# Shaping a nanobody against a bacterial ferritin-like protein

The target was a bacterial protein containing a ferritin-like domain, and the sequence used may be just one domain of it. The site lay mostly on helices, where charged side chains mingled with aromatic and aliphatic ones.

Target sequence: MPAVTPKPVKTSDEAEDMLRFDLENEKETIRNYRRRIKQADELNEFALGEDLREILRDEQDHLNALATALGIDTPDPGIAD

Starting nanobody (VHH, 120 residues): QVQLQESGGGLVQPGGSLRLSCAASGSVSSIRRIGWYRQAPGKQREQVATIYGNVFTDYADSVKGRFTISRDNAKNTVYLQMNSLKPEDTAVYYCNALYKVSRRSRGDSWGQGTQVTVSS

The two are predicted to dock like this:
């Protein structure tokens, strides 16, 4: 992207804070999907579990994109909490 | 394709109650996730309450114990019962549905939003 013109990254202390907030929200979202997938398996709700796994894949992609925007390695959200 | 229509917003006093409705139409059998988000002025949209299939419900911590999401399958309508309302609940509330398009493709639909104002 042209480095200087459309959006100054440095006015973007606010933008960086929003990205960090979004990153933490995305980690929590992924943990919740991981928990619900385990619960779906325990209830033999395999069709629901398949749907949740498909959604989780999209959320993992979003987490990767947020980490890239922040210039960090993608964190592991975990599963328990 | 799924279309969503919200209703039930309004002005209430702190401690009051409102019930929001979200009527779904179109390919309603393709819905995999449906629920409520809200956005206050100057803030990012946040999840409020969500139903996954007909099995699980999730709530934001800030509304647990005060809000209840429910579903009427005969009417293809999802409700959000909001009790003990606080000024901090003031926002535009949006219904959102995630639906399956194909094995590897999903879409989502948003309603137009309904304003909830809790006067201090």
């Amino acid at each position: 992207m042209p480095a200087v013109t459309p959006k100054p990254v440095k006015t973007s202390d606010e933008a960086e804070d929003m990205l960090r907030f979004d990153l933490e929200n995305e980690k929590e979202t992924i943990r919740n999907y991981r928990r619900r997938i385990k619960q779906a398996d325990e209830l033999n709700e395999f069709a629901l579990g398949e749907d949740l796994r498909e959604i989780l894949r999209d959320e993992q992609d979003h987490l990767n994109a947020l980490a890239t925007a922040l210039g960090i390695d993608t964190p592991d959200p975990g599963i328990a909490d | 394709q799924v279309q969503l229509q919200e209703s039930g917003g309004g002005l209430v006093q702190p401690g009051g109650s409102l019930r929001l409705s979200c009527a779904a139409s179109g390919s309603v059998s393709s819905i995999r996730r449906i629920g409520w988000y809200r956005q206050a002025p100057g803030k990012q949209r946040e999840q409020v309450a969500t139903i996954y299939g007909n099995v699980f419900t999730d709530y934001a911590d800030s509304v647990k114990g005060r809000f209840t999401i429910s579903r009427d399958n005969a009417k293809n309508t999802v409700y959000l019962q909001m009790n003990s309302l606080k000024p901090e609940d003031t926002a535009v509330y949006y219904c959102n549905a995630l639906y399956k398009v194909s094995r590897r493709s999903r879409g989502d639909s948003w309603g137009q939003g309904t304003q909830v104002t809790v006067s201090s």

Residues are numbered sequentially along each chain, not by an antibody scheme. Every structure and binding outcome here was predicted by computer, and none was measured. A script chose the mutations, making each mutant from the running best. The starting nanobody had no reliably modelled position on the target.

Mutant 1. Introduced into the starting design, the CDR2 mutations Tyr52 to Gln, Gly53 to Ser and Phe56 to Val produced a predicted loss in binding. They removed two aromatic rings and a flexible glycine, but neither version docked convincingly, so no contacts explained the loss. The starting design remained the running best.

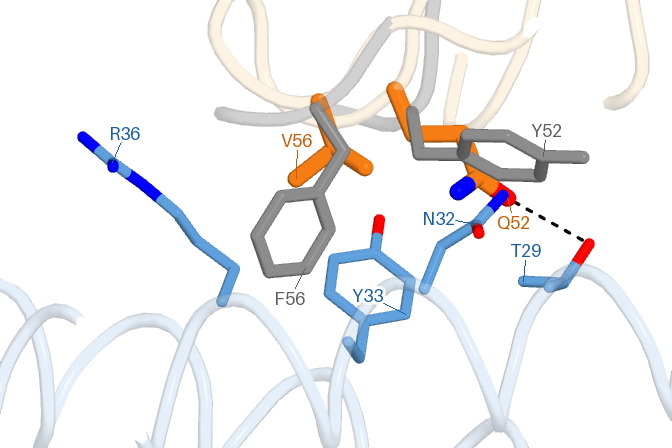
Phe56 to Val and Tyr52 to Gln near target Asn32, Tyr33 and Arg36, with the old binder laid onto the new pose, old side chains gray, new ones orange and target residues blue. The close-ups each come from a single predicted structure, whose polar contacts are dashed; the discussion ignores those that don't recur across predictions.

Mutant 2. Given Arg104 to His in CDR3, the mutant was expected to bind about as well as the running best. Swapping a long cation for a mostly neutral ring left the placement just as uncertain, and the mutation was not kept.

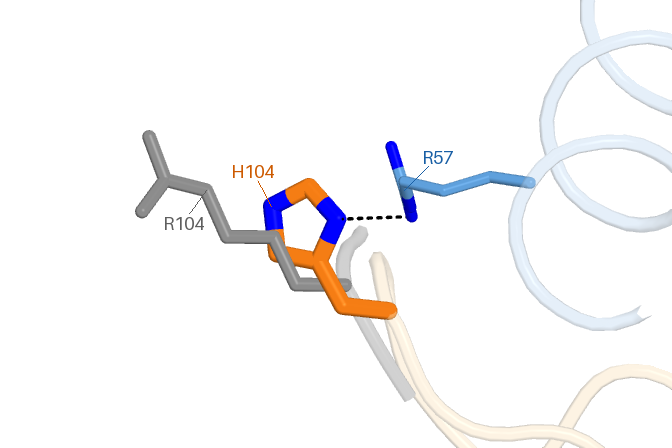
Arg104 to His, shown with target Arg57.

Mutant 3. For Gly53 to Pro with Phe56 to Leu, both in CDR2, the computed verdict on binding was unfavorable. Proline restricts a loop's backbone and leucine offers less surface than phenylalanine, but without a dependable complex neither could be blamed. Both were dropped.

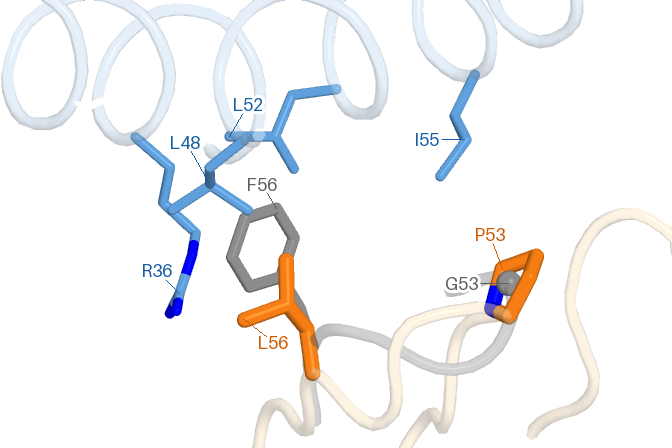
Phe56 to Leu and Gly53 to Pro with target Arg36, Leu48, Leu52 and Ile55, the old binder laid onto the new pose.

Mutant 4. Versus the running best, Arg33 to Val in CDR1 was predicted to bind better. A credible complex appeared for the first time, with Val33 grazing the target's Tyr33, Leu52 and Ile55. Such light contact suggested that the benefit lay mainly in taking a long, charged side chain away from a hydrophobic patch. This became the running best.

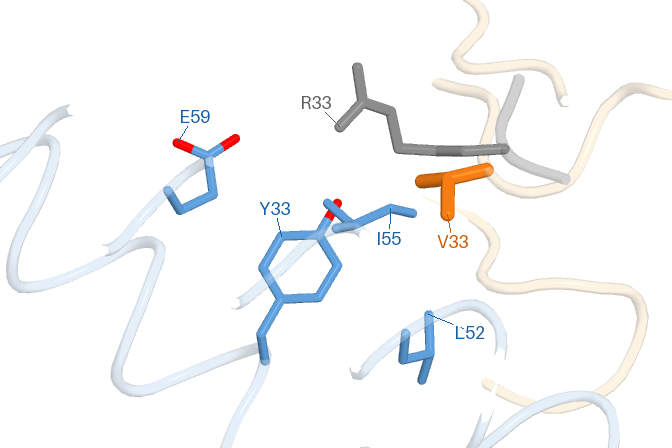
Arg33 to Val beside target Tyr33, Leu52, Ile55 and Glu59.

Mutant 5. Introduced into the running best, Leu98 to Thr in CDR3 produced a modelled gain in binding. Both side chains rested against the target's Ile55, so the contacts did not explain the gain, although the smaller, more polar threonine may have fitted more easily. Thr98 was carried forward.

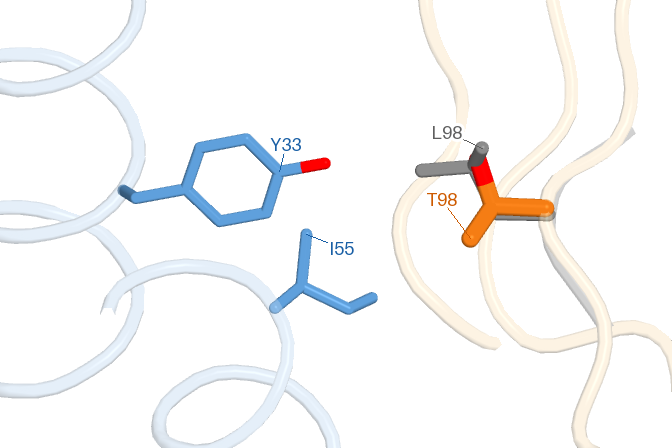
Leu98 to Thr beside target Tyr33 and Ile55.

Mutant 6. With Arg106 to Ser in CDR3, the nanobody was expected to fall short of the running best. The arginine had lain across the target's Glu54 and Ile55, hydrogen bonded to the Glu54 backbone and formed salt bridges with target Glu54 and Asp58, though close to the like-charged Arg57. Serine only hydrogen bonded to that aspartate. New packing by binder Arg32 and Val55 came with an acid-to-acid approach between binder Asp108 and target Glu59. Serine was probably too short to cover this stretch of helix, and it was rejected.

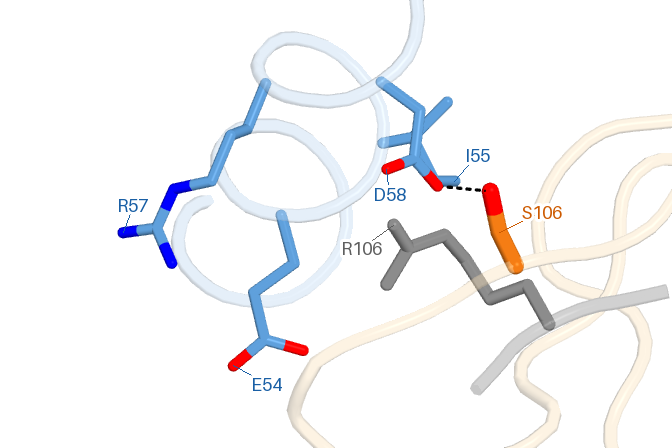
Arg106 to Ser with target Glu54, Ile55, Arg57 and Asp58.

Mutant 7. Looking at Phe56 to Gln in CDR2 with Arg103 to Thr in CDR3, the predicted verdict was strongly unfavorable. The binder no longer found a clear position. Its Phe56 had nestled among the target's Arg36, Gln39, Ala40, Leu43 and Leu48, whereas Arg103 had only brushed target Glu54. Losing the ring was the likelier cause, though the pair was not separated, and neither change survived.

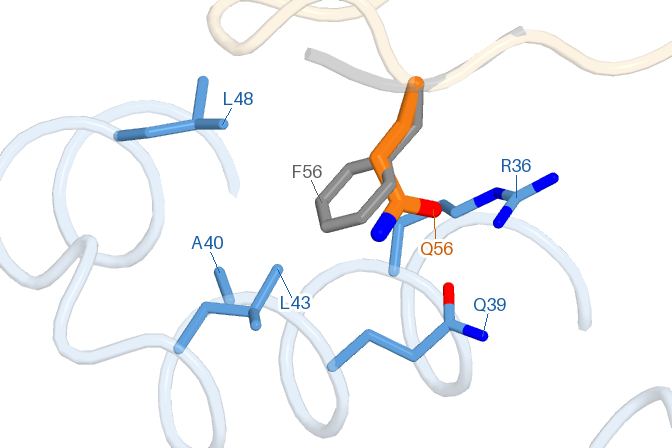
Phe56 to Gln with target Arg36, Gln39, Ala40, Leu43 and Leu48, the mutant laid onto the earlier design's pose.

Mutant 8. Compared with the running best, a mutant carrying Val33 to Ala, Asp58 to Asn and Lys100 to Arg, one in each CDR, was predicted to bind far worse. No trustworthy complex remained. Binder Val33 had leaned on target Tyr33, binder Asp58 had formed salt bridges with target Arg35 and Arg36, and Lys100 had skimmed target Asp51 and Glu54. Neutralizing the aspartate or trimming the valine could each have hurt. All three were discarded.

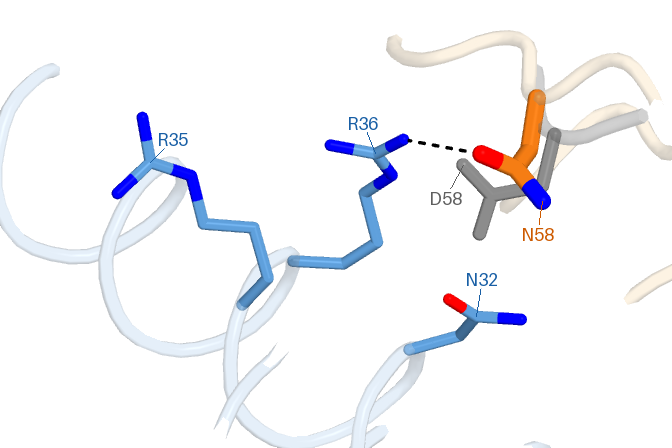
Asp58 to Asn near target Asn32, Arg35 and Arg36.

Mutant 9. Placed in the running best, Tyr52 to Phe in CDR2 produced a large predicted loss in binding. The tyrosine had sat against the target's Tyr33, Arg36 and Leu52, and removing just its hydroxyl left the docking uncertain. A polar tip may have suited this partly polar setting, but no hydrogen bond was seen to account for it. Tyr52 stayed.

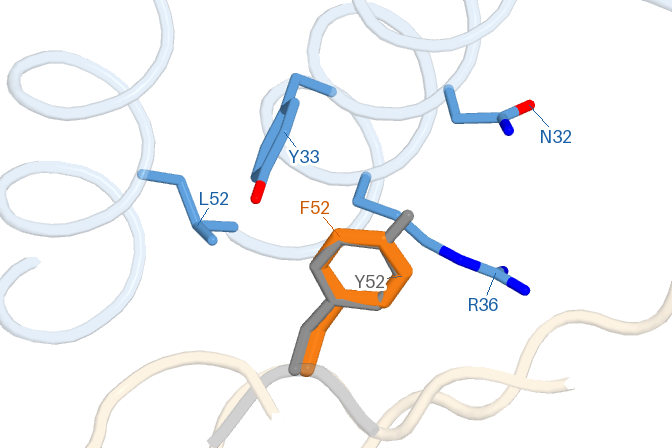
Tyr52 to Phe with target Asn32, Tyr33, Arg36 and Leu52.

Mutant 10. Given Phe56 to Tyr in CDR2, the mutant was expected to fall well short of the running best. The new ring touched the same target residues as the old, while binder Asp58 lost its salt bridge to target Arg35 and binder Arg106 moved away from the like-charged target Arg57. The added hydroxyl may have been awkward beside the target's Ala40, Leu43 and Leu48. Phenylalanine was retained.

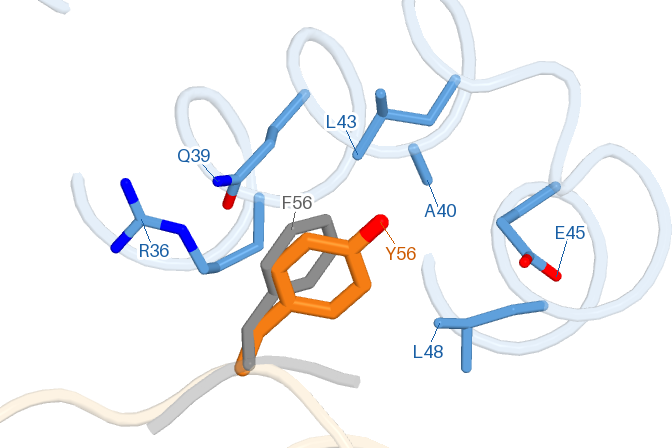
Phe56 to Tyr among target Arg36, Gln39, Ala40, Leu43, Glu45 and Leu48.

Mutant 11. For Tyr52 to Leu and Asp58 to Glu in CDR2, plus Arg106 to Lys in CDR3, the computed verdict was heavily unfavorable. Every charge was preserved, yet the model could no longer place the binder. The mutations disturbed the tyrosine's packing and both sets of salt bridges at once, so their separate effects were unknown. The running best stood.

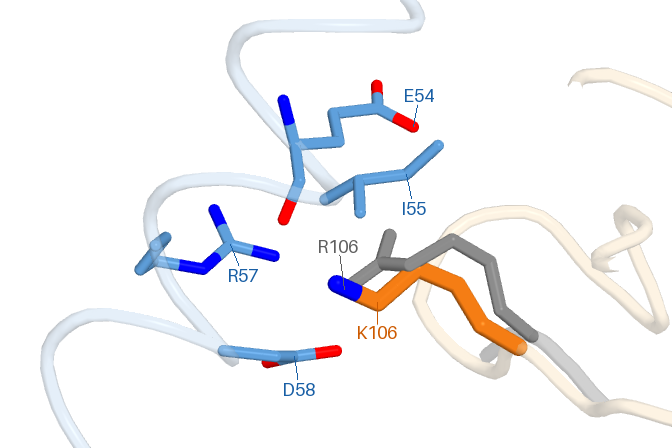
Arg106 to Lys with target Glu54, Ile55, Arg57 and Asp58, the mutant laid onto the earlier design's pose.

Mutant 12. Against the running best, Val55 to Leu in CDR2 with Arg106 to Tyr in CDR3 was predicted to bind better. Binder position 55 shifted its contact from target Leu48 to Glu45. Tyr106 gave up the arginine's salt bridges but still covered target Glu54 and Ile55, and it hydrogen bonded to Asp51 and Glu54. Binder Lys100 gained a salt bridge to target Asp51, while binder Arg104 approached target Arg57 and CDR2 lost a backbone hydrogen bond to target Arg36 and the salt bridge to Arg35. Bulk with a polar tip seemed to suit position 106, though Leu55 may have shared the credit. Both were kept.

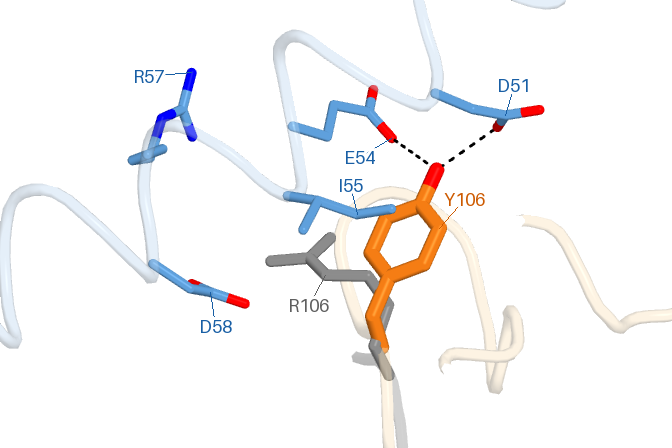
Arg106 to Tyr with target Asp51, Glu54, Ile55, Arg57 and Asp58.

Mutant 13. Introduced into the running best, Tyr52 to Thr in CDR2 produced a steep drop in predicted binding. The ring's contacts with target Tyr33, Arg36 and Leu52 gave way to an unresolved placement. In this background, threonine was presumably too small to stand in for the ring, and the mutant was set aside.

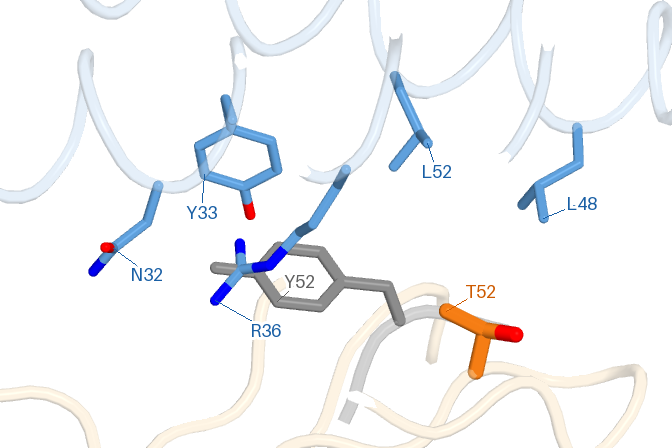
Tyr52 to Thr with target Asn32, Tyr33, Arg36, Leu48 and Leu52.

Mutant 14. Given Phe56 to Tyr, now alongside Leu55 and Tyr106, the nanobody was expected to trail the running best by a wide margin. This time no reliable complex formed at all. A second loss in a different background strengthened the inference that the target surface around Ala40 and Leu43 preferred a ring without a hydroxyl. Phe56 stayed.

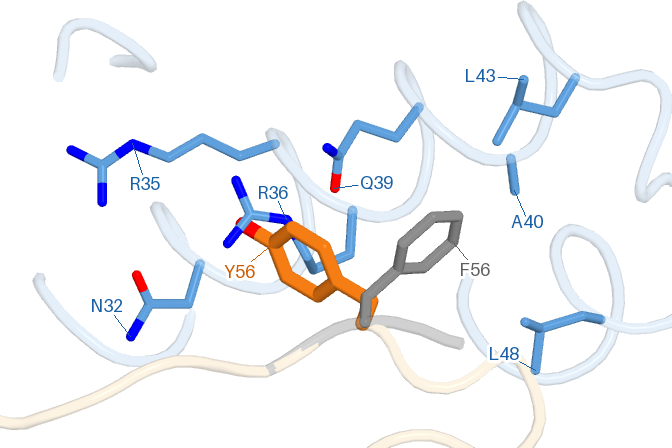
Phe56 to Tyr with target Arg36, Gln39, Ala40, Leu43 and Leu48, the mutant laid onto the earlier design's pose.

Mutant 15. Looking at Arg32 to Leu in CDR1, Tyr52 to Thr in CDR2 and Asp108 to Ser in CDR3, the predicted verdict was favorable. Leu32 still touched target Asp51, minus the salt bridge, and Thr52 settled against target Leu48 and Leu52. Position 108 made no lasting contact before or after.

The interface also rearranged. Binder Val33 moved from target Tyr33 to Arg36, binder Phe56 left target Leu48, and binder Asp58 left target Asn32. In the framework, Tyr37 gained a hydrogen bond to target Arg36, and Gln44 gained one to the backbone of target Phe21. Since Thr52 alone had fared badly, it apparently depended on one or both companions, perhaps through this reseating. All three entered the running best.

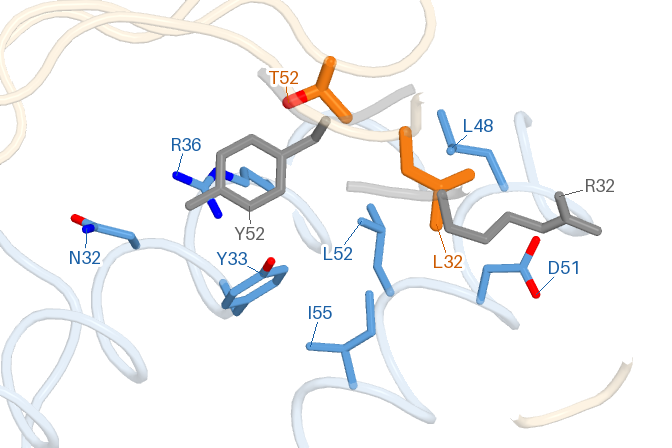
Tyr52 to Thr and Arg32 to Leu with target Tyr33, Arg36, Leu48, Asp51, Leu52 and Ile55.

Mutant 16. Versus the running best, Thr50 to Tyr with Gly53 to Ser, both in CDR2, was predicted to bind much worse. The original residues had made only glancing contact, with target Arg36 and Leu48 respectively. Enlarging them left no convincing complex, perhaps through crowding or because the loop needed glycine's flexibility. Neither was adopted.

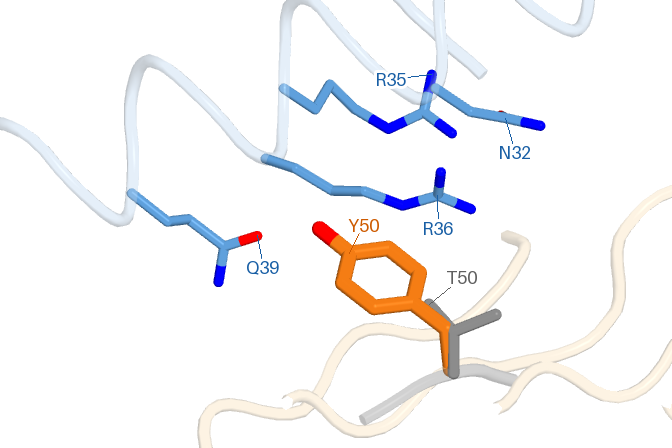
Thr50 to Tyr with target Asn32, Arg35, Arg36 and Gln39, the mutant laid onto the earlier design's pose.

Mutant 17. Added to the running best, Leu32 to Phe in CDR1 produced a large modelled loss in binding. Leucine had rested on target Asp51, whereas phenylalanine left the binder without a dependable position. A broad, rigid ring may have fitted poorly where flexible arginine and leucine had both been tolerated. Leu32 stayed.

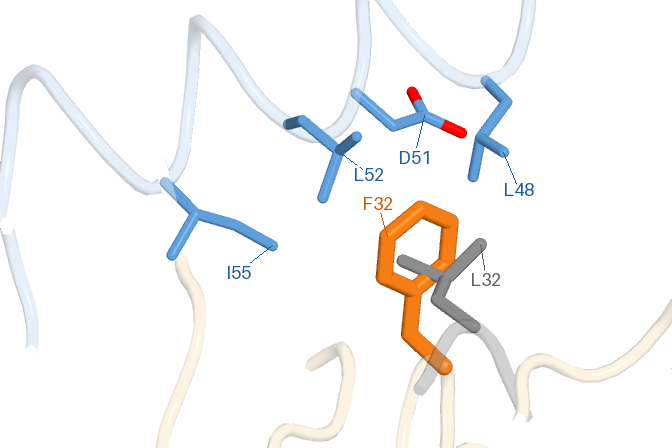
Leu32 to Phe with target Leu48, Asp51, Leu52 and Ile55.

The overall best was mutant 15, carrying Arg32 to Leu, Arg33 to Val, Tyr52 to Thr, Val55 to Leu, Leu98 to Thr, Arg106 to Tyr and Asp108 to Ser. It had a confidently modelled interface and was predicted to bind far better than the start.

Final sequence: QVQLQESGGGLVQPGGSLRLSCAASGSVSSILVIGWYRQAPGKQREQVATITGNLFTDYADSVKGRFTISRDNAKNTVYLQMNSLKPEDTAVYYCNATYKVSRRSYGSSWGQGTQVTVSS

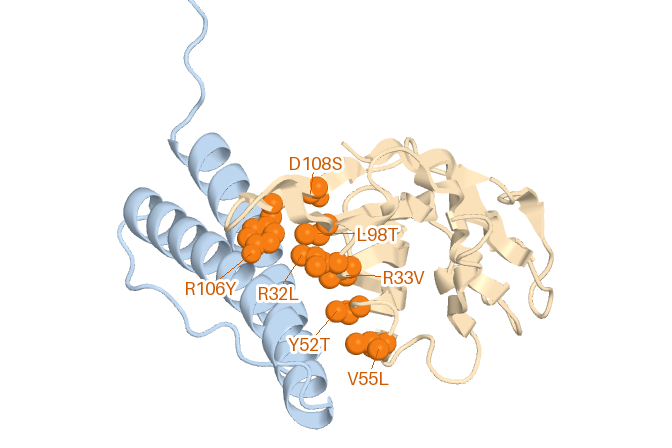
The final complex, with the target pale blue, the binder pale orange and side chains that differ from the start as orange spheres.

## What this target wants

The predictions favored hydrophobic contact flanked by polar partners. At binder position 56, that meant phenylalanine against target Arg36, Gln39, Ala40 and Leu43, with an aspartate at binder position 58 pairing with target Arg35. Compact residues suited positions 33 and 98, where valine met target Arg36 and threonine ended up hydrogen bonded to target Tyr33. Binder position 52 took tyrosine or, only in company with the changes at 32 and 108, threonine against target Leu48 and Leu52.

Along the target's Asp51, Glu54 and Ile55, the models preferred a large side chain able to hydrogen bond at binder position 106. Binder Lys100 and Arg104 supplied salt bridges to the two acids. Framework Tyr37, Gln44 and Gln47 extended the interface with hydrogen bonds, though they were never varied.

The predictions argued against arginine at binder position 33, serine at 106, phenylalanine at 32 or 52, and tyrosine at 56. Every other replacement of Phe56, Gly53 or Asp58 in the binder also scored as a predicted loss, but always alongside further mutations, so those warnings were less certain.